# Mutations in an antibody Fv modelled against ZapA

Target, cell division protein ZapA from Gammaproteobacteria (residues unprefixed): MSVSQPVLAVTVFGRDYQFKVPQGQQTQLQQLADSLNEKLSVLHSQSPLSSRDQLLVLTTLNTLLELSQLQQQSAQAQHSISNLLQQISGQLKPA

Starting Fv (H: for heavy, L: for light, each chain numbered sequentially): VH: QVQLQESGPGLVKPSQTLSLTCSFSGFIWNDPLVVLGWIRQPSGKGLEWLAYILTKGGKTYNPSLKSRLTISKDTSKNQVSLKITSVTAADTAVYFCARAEEHKIGYWGQGTLVTVSS VL: DIQMTQSTSSLSASVGDRVTITCRASQRISKSLAWYQQKPGKAVKLLIYYADTLDSGVPSRFSGSGSGTDYTLTISSLQQEDFATYFCQQSFSIPLTFGQGTKLEIK

Folding the sequences together gives this model.
Amino acid sequence: MSVSQPVLAVTVFGRDYQFKVPQGQQTQLQQLADSLNEKLSVLHSQSPLSSRDQLLVLTTLNTLLELSQLQQQSAQAQHSISNLLQQISGQLKPA
Amino acid sequence: QVQLQESGPGLVKPSQTLSLTCSFSGFIWNDPLVVLGWIRQPSGKGLEWLAYILTKGGKTYNPSLKSRLTISKDTSKNQVSLKITSVTAADTAVYFCARAEEHKIGYWGQGTLVTVSS
Amino acid sequence: DIQMTQSTSSLSASVGDRVTITCRASQRISKSLAWYQQKPGKAVKLLIYYADTLDSGVPSRFSGSGSGTDYTLTISSLQQEDFATYFCQQSFSIPLTFGQGTKLEIK
Repeated sequence: MSVSQPVLAVTVFGRDYQFKVPQGQQTQLQQLADSLNEKLSVLHSQSPLSSRDQLLVLTTLNTLLELSQLQQQSAQAQHSISNLLQQISGQLKPA
Repeated sequence: QVQLQESGPGLVKPSQTLSLTCSFSGFIWNDPLVVLGWIRQPSGKGLEWLAYILTKGGKTYNPSLKSRLTISKDTSKNQVSLKITSVTAADTAVYFCARAEEHKIGYWGQGTLVTVSS
Repeated sequence: DIQMTQSTSSLSASVGDRVTITCRASQRISKSLAWYQQKPGKAVKLLIYYADTLDSGVPSRFSGSGSGTDYTLTISSLQQEDFATYFCQQSFSIPLTFGQGTKLEIK
């Protein structure tokens, strides 16, 4: 007898979606759906006649832009840490 | 059958507040994509969008009029209301209630004339 | 704000004619364009949305086309009940804006 994965239903802008999710990830998925609904509601207030598809595409593009900016910040932070470590190593090898 | 019916004062004096009510029927307003609101038409002129109110209570106003407009709803009475403060003769128009969604304003009321005159 | 321009304010035509009404947006609006019919003392009626989608119950003699900034409404064979004022409207951005209207009159 196989154990079926729990199914989580989330509502995104009035439409229900069902996902088979591992135990322990249901709360995270619900929190992501809640965040998506909030982002869609903000965009909808700015463009009240936009279609559901247009709002979803815009939200996705905004999220991808934010991700790209965070990736750039992380790369810059890693570069700064490497430079500091190199400086520290140089100071630890004086004659 | 979706029905929208406007109710207004007919005549308002300059500097007063214009209040409008739209009674709607034939649908339950719970779809987040559906908006209700107001559009006006001065005599012999084009249509001007004023405001929409969203299912969850969010509001969107025409920026040129935003400081004078208040849109509200009473879901228990199936009503949407608009107030316009400090009216002038430029606010004389036929006022339409409308229901819209996704690229279209599919349902319009018959309109109610409001005249701003001393 | 996106300005919607209907360059022709009045057209004269006869029953049976093919009529084309044009609408130009001041910027690209991605087919977020609707057409409405208005007769004196009557509620406004939606004809076309998303540039070319016919609303339910609208006669097939009405059609819409266009993309980018240039859009048209066509009535393939004008009927007596089609004499009215026609407005375009963009829903791409706030504020929602309408064309000035084109009044279609009996020749």

All structures here were computed, so every effect on binding is a prediction, not a measurement.

## CDR-H2 and the ZapA helix

The first mutant carried H:Gly58→Arg, at a CDR-H2 glycine with no steady hold on ZapA. It ranked higher than the start and became the working design. The arginine formed a salt bridge with Glu38, hydrogen-bonded to Ser41 and lay against Val42 and Ser45. Its long stem and charged tip apparently suited this helix face well enough to outweigh a lost hydrogen bond between H:His103 and Gln54.

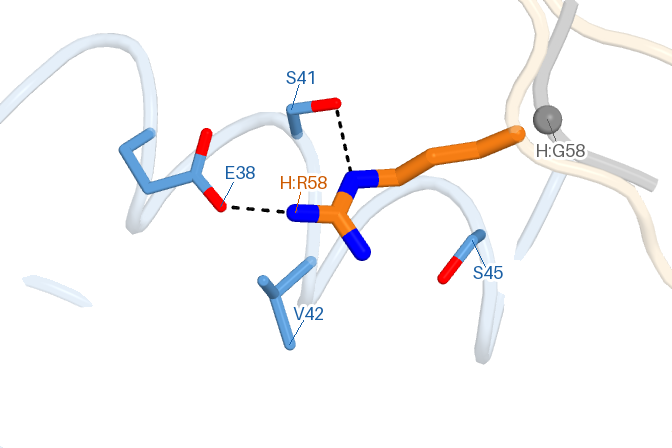
H:Gly58→Arg, with the old residue in gray, the new in orange, and ZapA Glu38, Ser41, Val42 and Ser45 in blue. Here and below, any dashes link polar atoms that lie close in one sampled model; some don't hold up in repeat predictions, and the text doesn't count them.

## CDR-H3 and the surrounding loops

H:Glu102→Asn replaced a CDR-H3 glutamate that rested against Ser51. The ranking barely moved, and glutamate stayed. The asparagine made a backbone-to-backbone hydrogen bond with Leu49, while H:His103 left Ser51 for Leu49, Ser50 and its earlier bond to Gln54. These gains and losses seem to have cancelled.

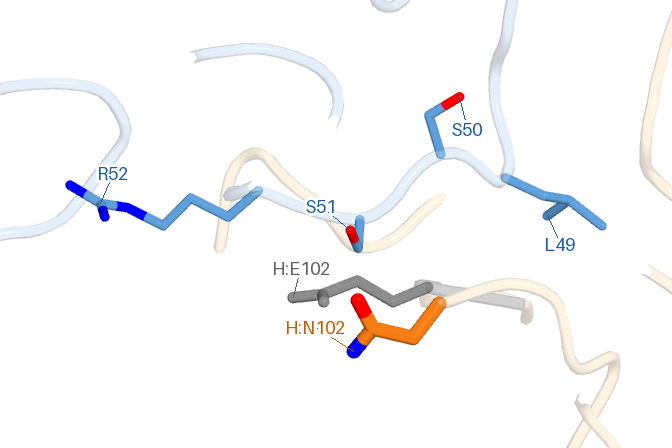
H:Glu102→Asn beside ZapA Leu49, Ser50, Ser51 and Arg52.

L:Asp55→His changed a CDR-L2 residue with no lasting target contact. This mutant ranked level with the working design and was set aside. Histidine did not engage ZapA either, which probably explains why removing the charge mattered little.

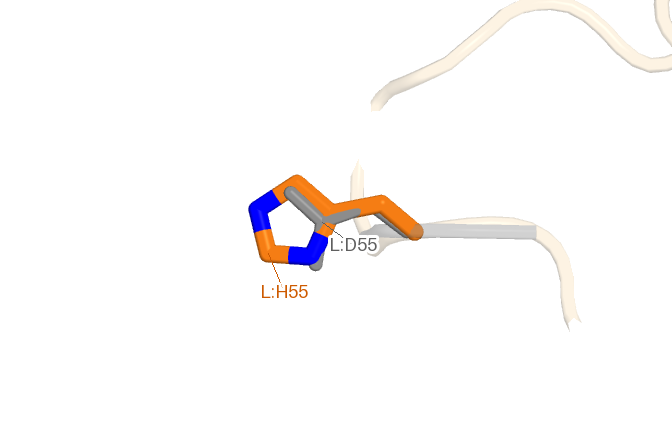
L:Asp55→His, with no ZapA residue near enough to draw.

H:Lys56→Asp/H:Ala100→Gly altered a CDR-H2 lysine without a steady partner and a CDR-H3 alanine that touched Leu49. The pair ranked higher, and both mutations were carried forward. The aspartate hydrogen-bonded to Ser41. The glycine only grazed Leu49, but H:Ile105 now packed against it. Either the new bond or the repacking could have helped, as neither mutation was tested alone.

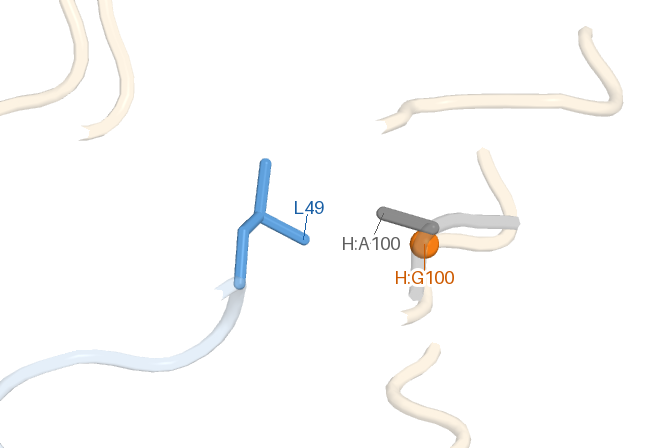
H:Ala100→Gly beside ZapA Leu49.

## CDR-H1 and CDR-H2, from Phe13 to Pro48

In H:Leu33→Arg/L:Phe92→Thr, the original CDR-H1 leucine had packed against Phe13 and Arg52, while the CDR-L3 phenylalanine only brushed Ser47. The mutant ranked lower and was dropped. The arginine kept Phe13 but lost Arg52, perhaps through repulsion between like charges. The threonine remained marginal at Ser47, though it may have shared in the cost.

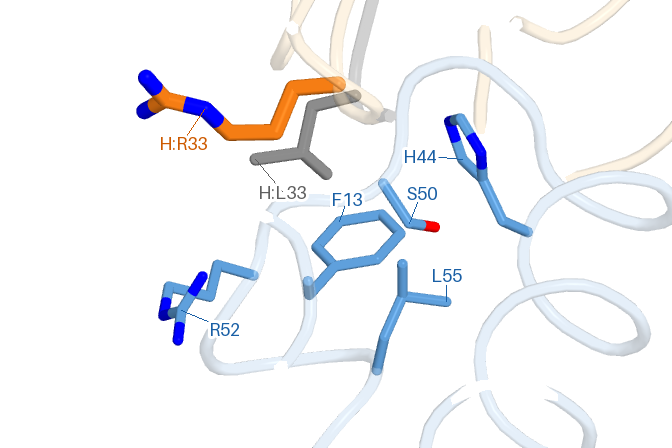
H:Leu33→Arg among ZapA Phe13, His44, Arg52 and Leu55.

H:Arg58→Ile replaced the side chain that bonded to Glu38 and Ser41 and covered Val42 and Ser45. It ranked lower, so arginine stayed. Isoleucine merely leaned on Ser41, and was presumably too short and nonpolar to serve the rest of that surface.

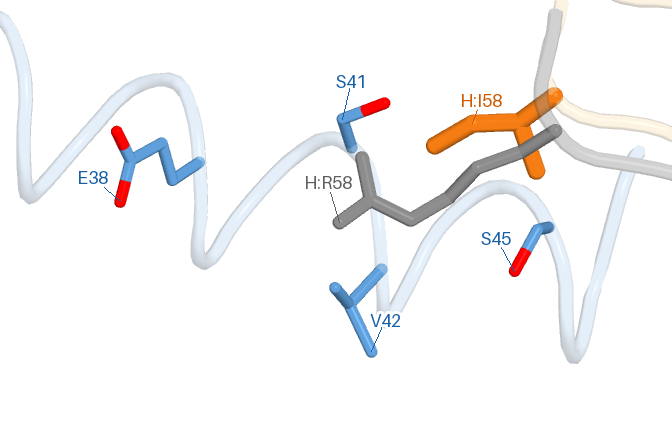
H:Arg58→Ile facing ZapA Glu38, Ser41, Val42 and Ser45.

H:Thr60→Gln lengthened a CDR-H2 residue that sat against Ser45 and hydrogen-bonded to its backbone. The mutant ranked below the working design and was not kept. Glutamine preserved these interactions, and H:Tyr52 gained a bond to the same backbone, but L:Ile94 lost Pro48 and L:Leu96 lost Leu49. The longer side chain may have eased the light chain away from that ZapA loop.

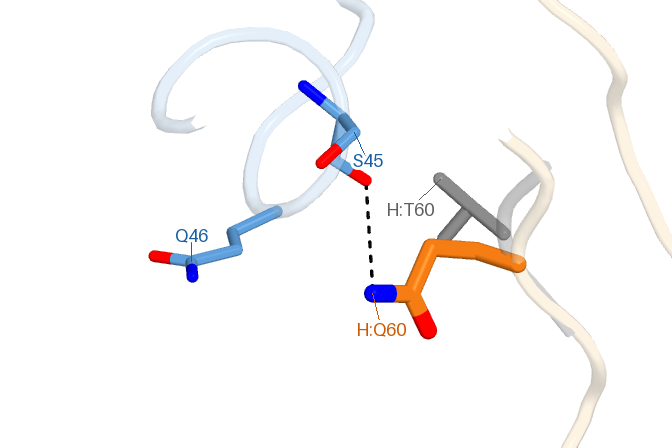
H:Thr60→Gln beside ZapA Ser45 and Gln46.

H:Val35→His changed a CDR-H1 valine nestled against Pro48. It ranked far lower and was discarded. No reliable pose emerged, so its contacts could not be read. A larger, polar ring plausibly did not fit where a small hydrophobic group had met the proline.

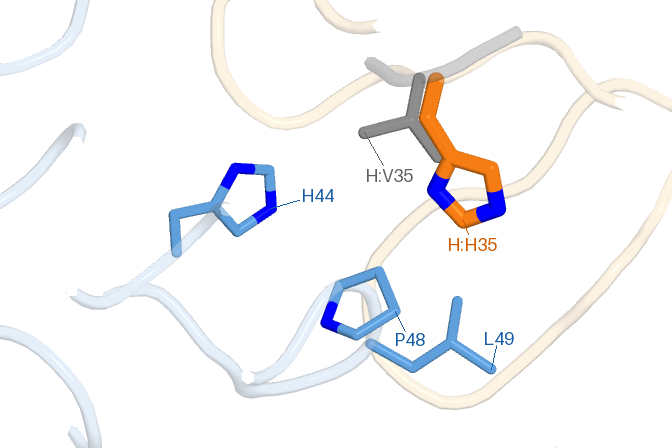
H:Val35→His near ZapA His44, Pro48 and Leu49.

H:Leu54→Lys exchanged a CDR-H2 leucine lying on His44 and Ser45. The rank was essentially unchanged, and leucine was retained. Lysine kept that packing, extended it to Ser41, and hydrogen-bonded to Ser41 and His44. Its carbon stem probably stood in for leucine, while the new bonds may only have repaid the cost of drawing a charge out of water.

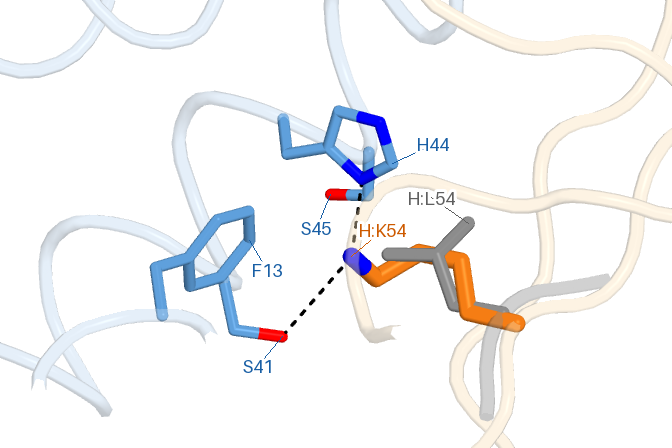
H:Leu54→Lys among ZapA Phe13, Ser41, His44 and Ser45.

## The Leu49 loop and the adjoining helix

H:Glu102→Leu/H:Lys104→Leu removed two charges from CDR-H3. In the working design, the glutamate touched Ser51 and hydrogen-bonded to the Arg52 backbone, and the lysine skimmed Leu49. The pair ranked far lower and was abandoned. Its pose was too uncertain to interpret. Since asparagine had been tolerated at H:102, the loop may need polarity there more than charge, but the lysine mutation could equally have been responsible.

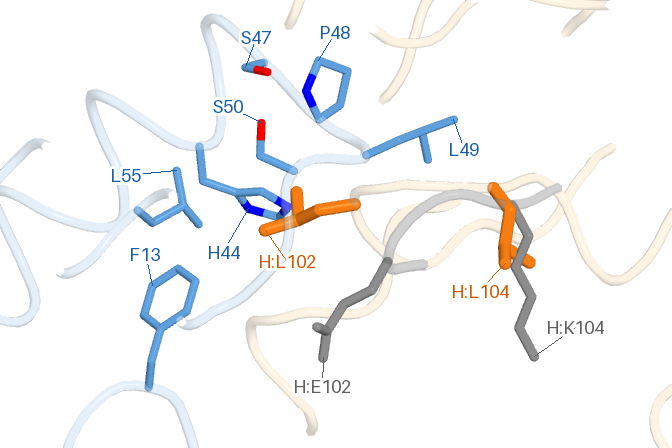
H:Glu102→Leu/H:Lys104→Leu laid onto the earlier design's pose, near ZapA Ser47, Pro48, Leu49 and Ser50.

H:Glu101→Arg reversed the charge of a CDR-H3 residue in glancing contact with Leu49. Ranking higher, this mutant became the working design. Arginine touched Leu49 just as lightly, so the contacts did not explain the gain.

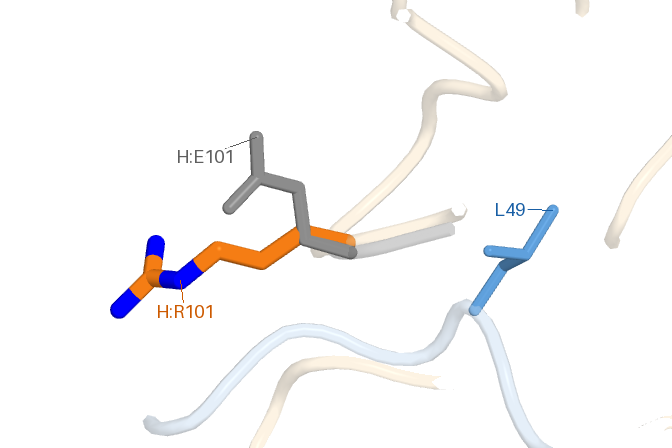
H:Glu101→Arg near ZapA Leu49.

H:Arg58→Leu/H:Arg101→Leu replaced both the arginine spanning Glu38, Ser41, Val42 and Ser45 and the one at the edge of Leu49. The result ranked lower, and both arginines stayed. H:Leu58 still covered Ser41, Val42 and Ser45 but made no salt bridge or hydrogen bond. H:Leu101 remained peripheral, and the H:Leu33 backbone gained a bond to His44. Losing the polar bonds at H:58 was a likely cost, as with isoleucine, although H:101 may also have contributed.

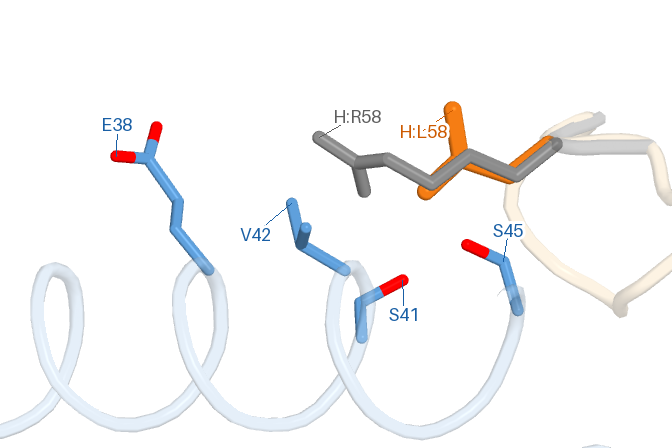
H:Arg58→Leu facing ZapA Glu38, Ser41, Val42 and Ser45.

L:Gln89→Pro altered a CDR-L3 glutamine that scarcely reached Leu49. It ranked about the same and was not adopted. Proline had no steady target contact, and H:Thr60 lost its packing against Ser45. The glutamine apparently offered ZapA little directly.

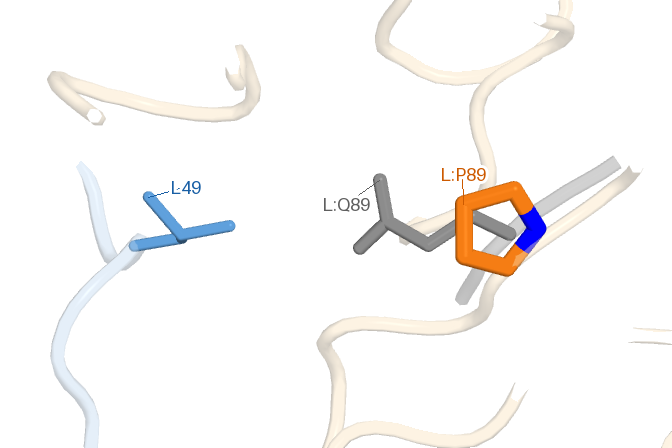
L:Gln89→Pro near ZapA Leu49.

H:Arg58→Ser put a small polar residue in place of the arginine stretched along the helix from Glu38 to Ser45. This ranked lower, leaving the working design unchanged. Serine only brushed Ser41 and Ser45, and H:Val35 came away from Pro48. Polarity without reach seemed insufficient here.

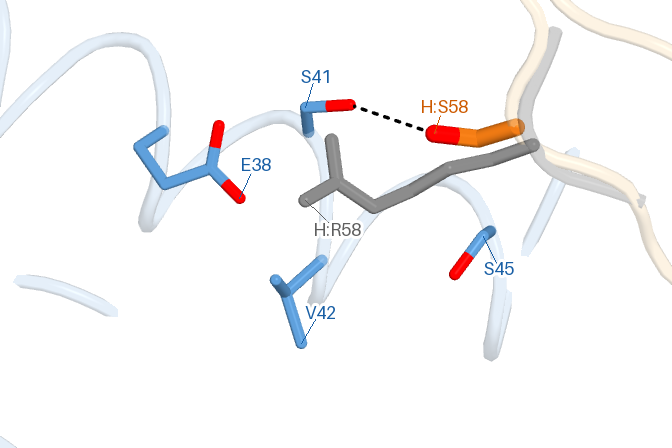
H:Arg58→Ser facing ZapA Glu38, Ser41, Val42 and Ser45.

## Heavy-chain contacts at Pro48, Phe13 and His44

H:Tyr52→Ala removed a CDR-H2 aromatic ring that rested on Pro48. The ranking held about steady, and tyrosine was kept. Alanine made no lasting contact, and H:Arg58 no longer packed against Ser41. The ring appeared dispensable, perhaps because H:Val35 still met Pro48.

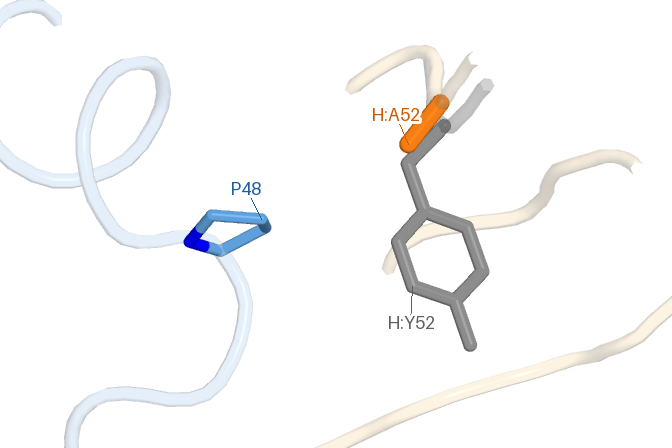
H:Tyr52→Ala beside ZapA Pro48.

H:Leu33→Asn changed only the leucine that touched Phe13 and Arg52. The mutant ranked far lower and was dropped. Asparagine held on to Phe13 but lost Arg52, as arginine had, and new packing between H:Tyr52 and Leu49 did not compensate. Charge repulsion could not explain both mutants. More likely, this site favored a hydrophobic side chain able to meet both the phenyl ring and the stem of Arg52.

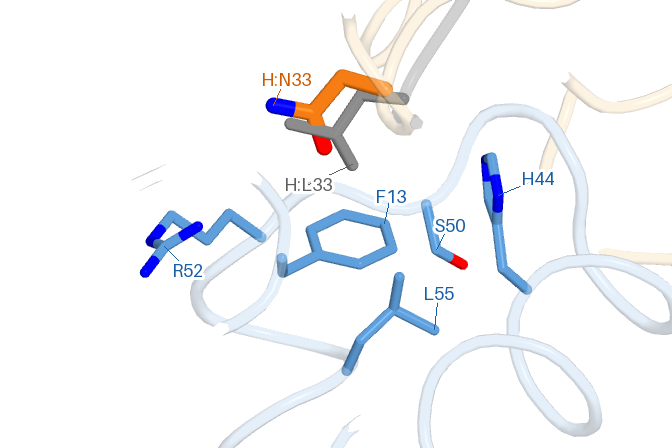
H:Leu33→Asn among ZapA Phe13, His44, Arg52 and Leu55.

H:Pro32→Lys/H:Thr60→Asn replaced a CDR-H1 proline, which lay on Phe13 and Gly14 with its backbone bonded to His44, and the threonine at Ser45. Together they ranked lower, and neither was kept. Lysine retained Phe13 and His44 but lost Gly14, while asparagine kept the bond to Ser45 without the packing. H:Tyr52 moved onto Ser45, but H:Asp56 and H:Arg58 lost their bonds to Ser41, and L:Leu96 left Leu49. This suggested a shift across the interface that could not be assigned to either mutation.

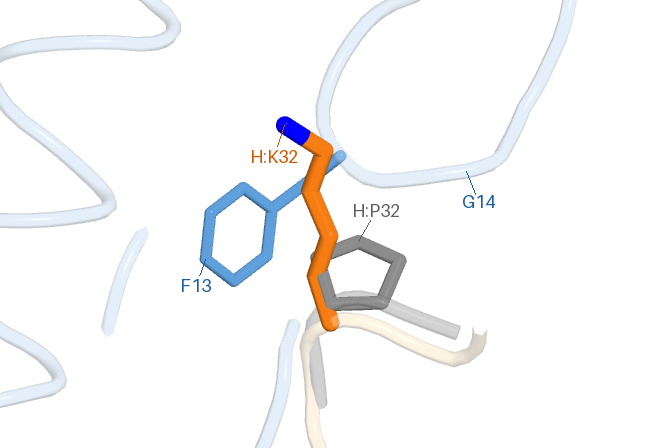
H:Pro32→Lys beside ZapA Phe13 and Gly14.

H:Leu54→Asn/H:Asp56→Leu changed the leucine against His44 and Ser45 and the aspartate bonded to Ser41. This mutant ranked far lower and was discarded. The asparagine only grazed Phe13 and His44, and the new leucine hardly met Phe13 or Ser41. H:Pro32 also lost its bond to His44, and H:Val35 its contact with Pro48. Swapping the nonpolar and polar positions probably matched the helix poorly, though the separate effects were unknown.

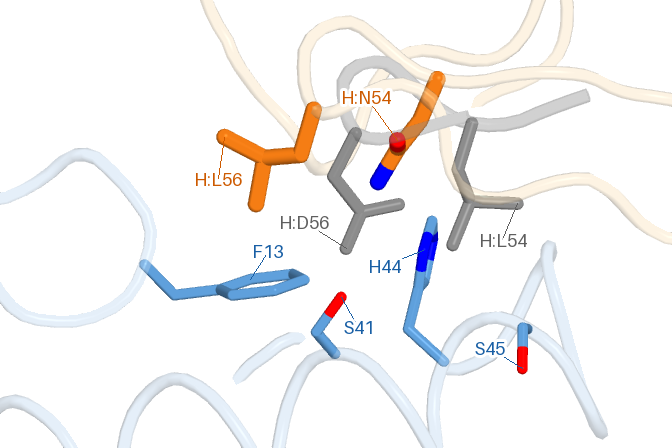
H:Leu54→Asn/H:Asp56→Leu among ZapA Phe13, Ser41, His44 and Ser45.

## The whole interface

The best design carried H:Lys56→Asp/H:Gly58→Arg/H:Ala100→Gly/H:Glu101→Arg. It ranked far higher than the start, and its interface was predicted with moderate confidence.

Final Fv: VH: QVQLQESGPGLVKPSQTLSLTCSFSGFIWNDPLVVLGWIRQPSGKGLEWLAYILTDGRKTYNPSLKSRLTISKDTSKNQVSLKITSVTAADTAVYFCARGREHKIGYWGQGTLVTVSS VL: DIQMTQSTSSLSASVGDRVTITCRASQRISKSLAWYQQKPGKAVKLLIYYADTLDSGVPSRFSGSGSGTDYTLTISSLQQEDFATYFCQQSFSIPLTFGQGTKLEIK

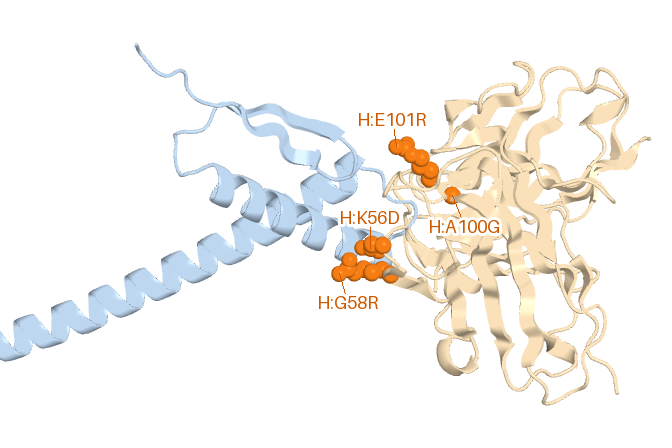
The final complex, with ZapA in pale blue, the Fv in pale orange, and side chains that differ from the start as orange spheres.

Along the ZapA helix, the predictions favored arginine at H:58, which could pair with Glu38 while covering Ser41, Val42 and Ser45. Beside it they favored a side chain with enough hydrocarbon to lie on His44 and Ser45 at H:54 (leucine or lysine), and a compact threonine at H:60. Aspartate at H:56, bonded to Ser41, was supported only together with glycine at H:100.

Around Phe13 and Pro48, the models preferred nonpolar residues of modest size: leucine at H:33, valine at H:35 and, less certainly, proline at H:32. Leu49 was met by H:Ile105, L:Ser91, L:Leu96 and the H:His103 backbone, none of which was varied. Arginine was favored at H:101 for no evident structural reason, while H:52, L:55 and L:89 tolerated the mutations tried.

The predictions argued against short or purely hydrophobic residues at H:58, polar ones at H:33, a bulky polar ring at H:35 and a longer side chain at H:60. They also disfavored reversing the nonpolar and polar pattern at H:54 and H:56, or making both H:102 and H:104 hydrophobic.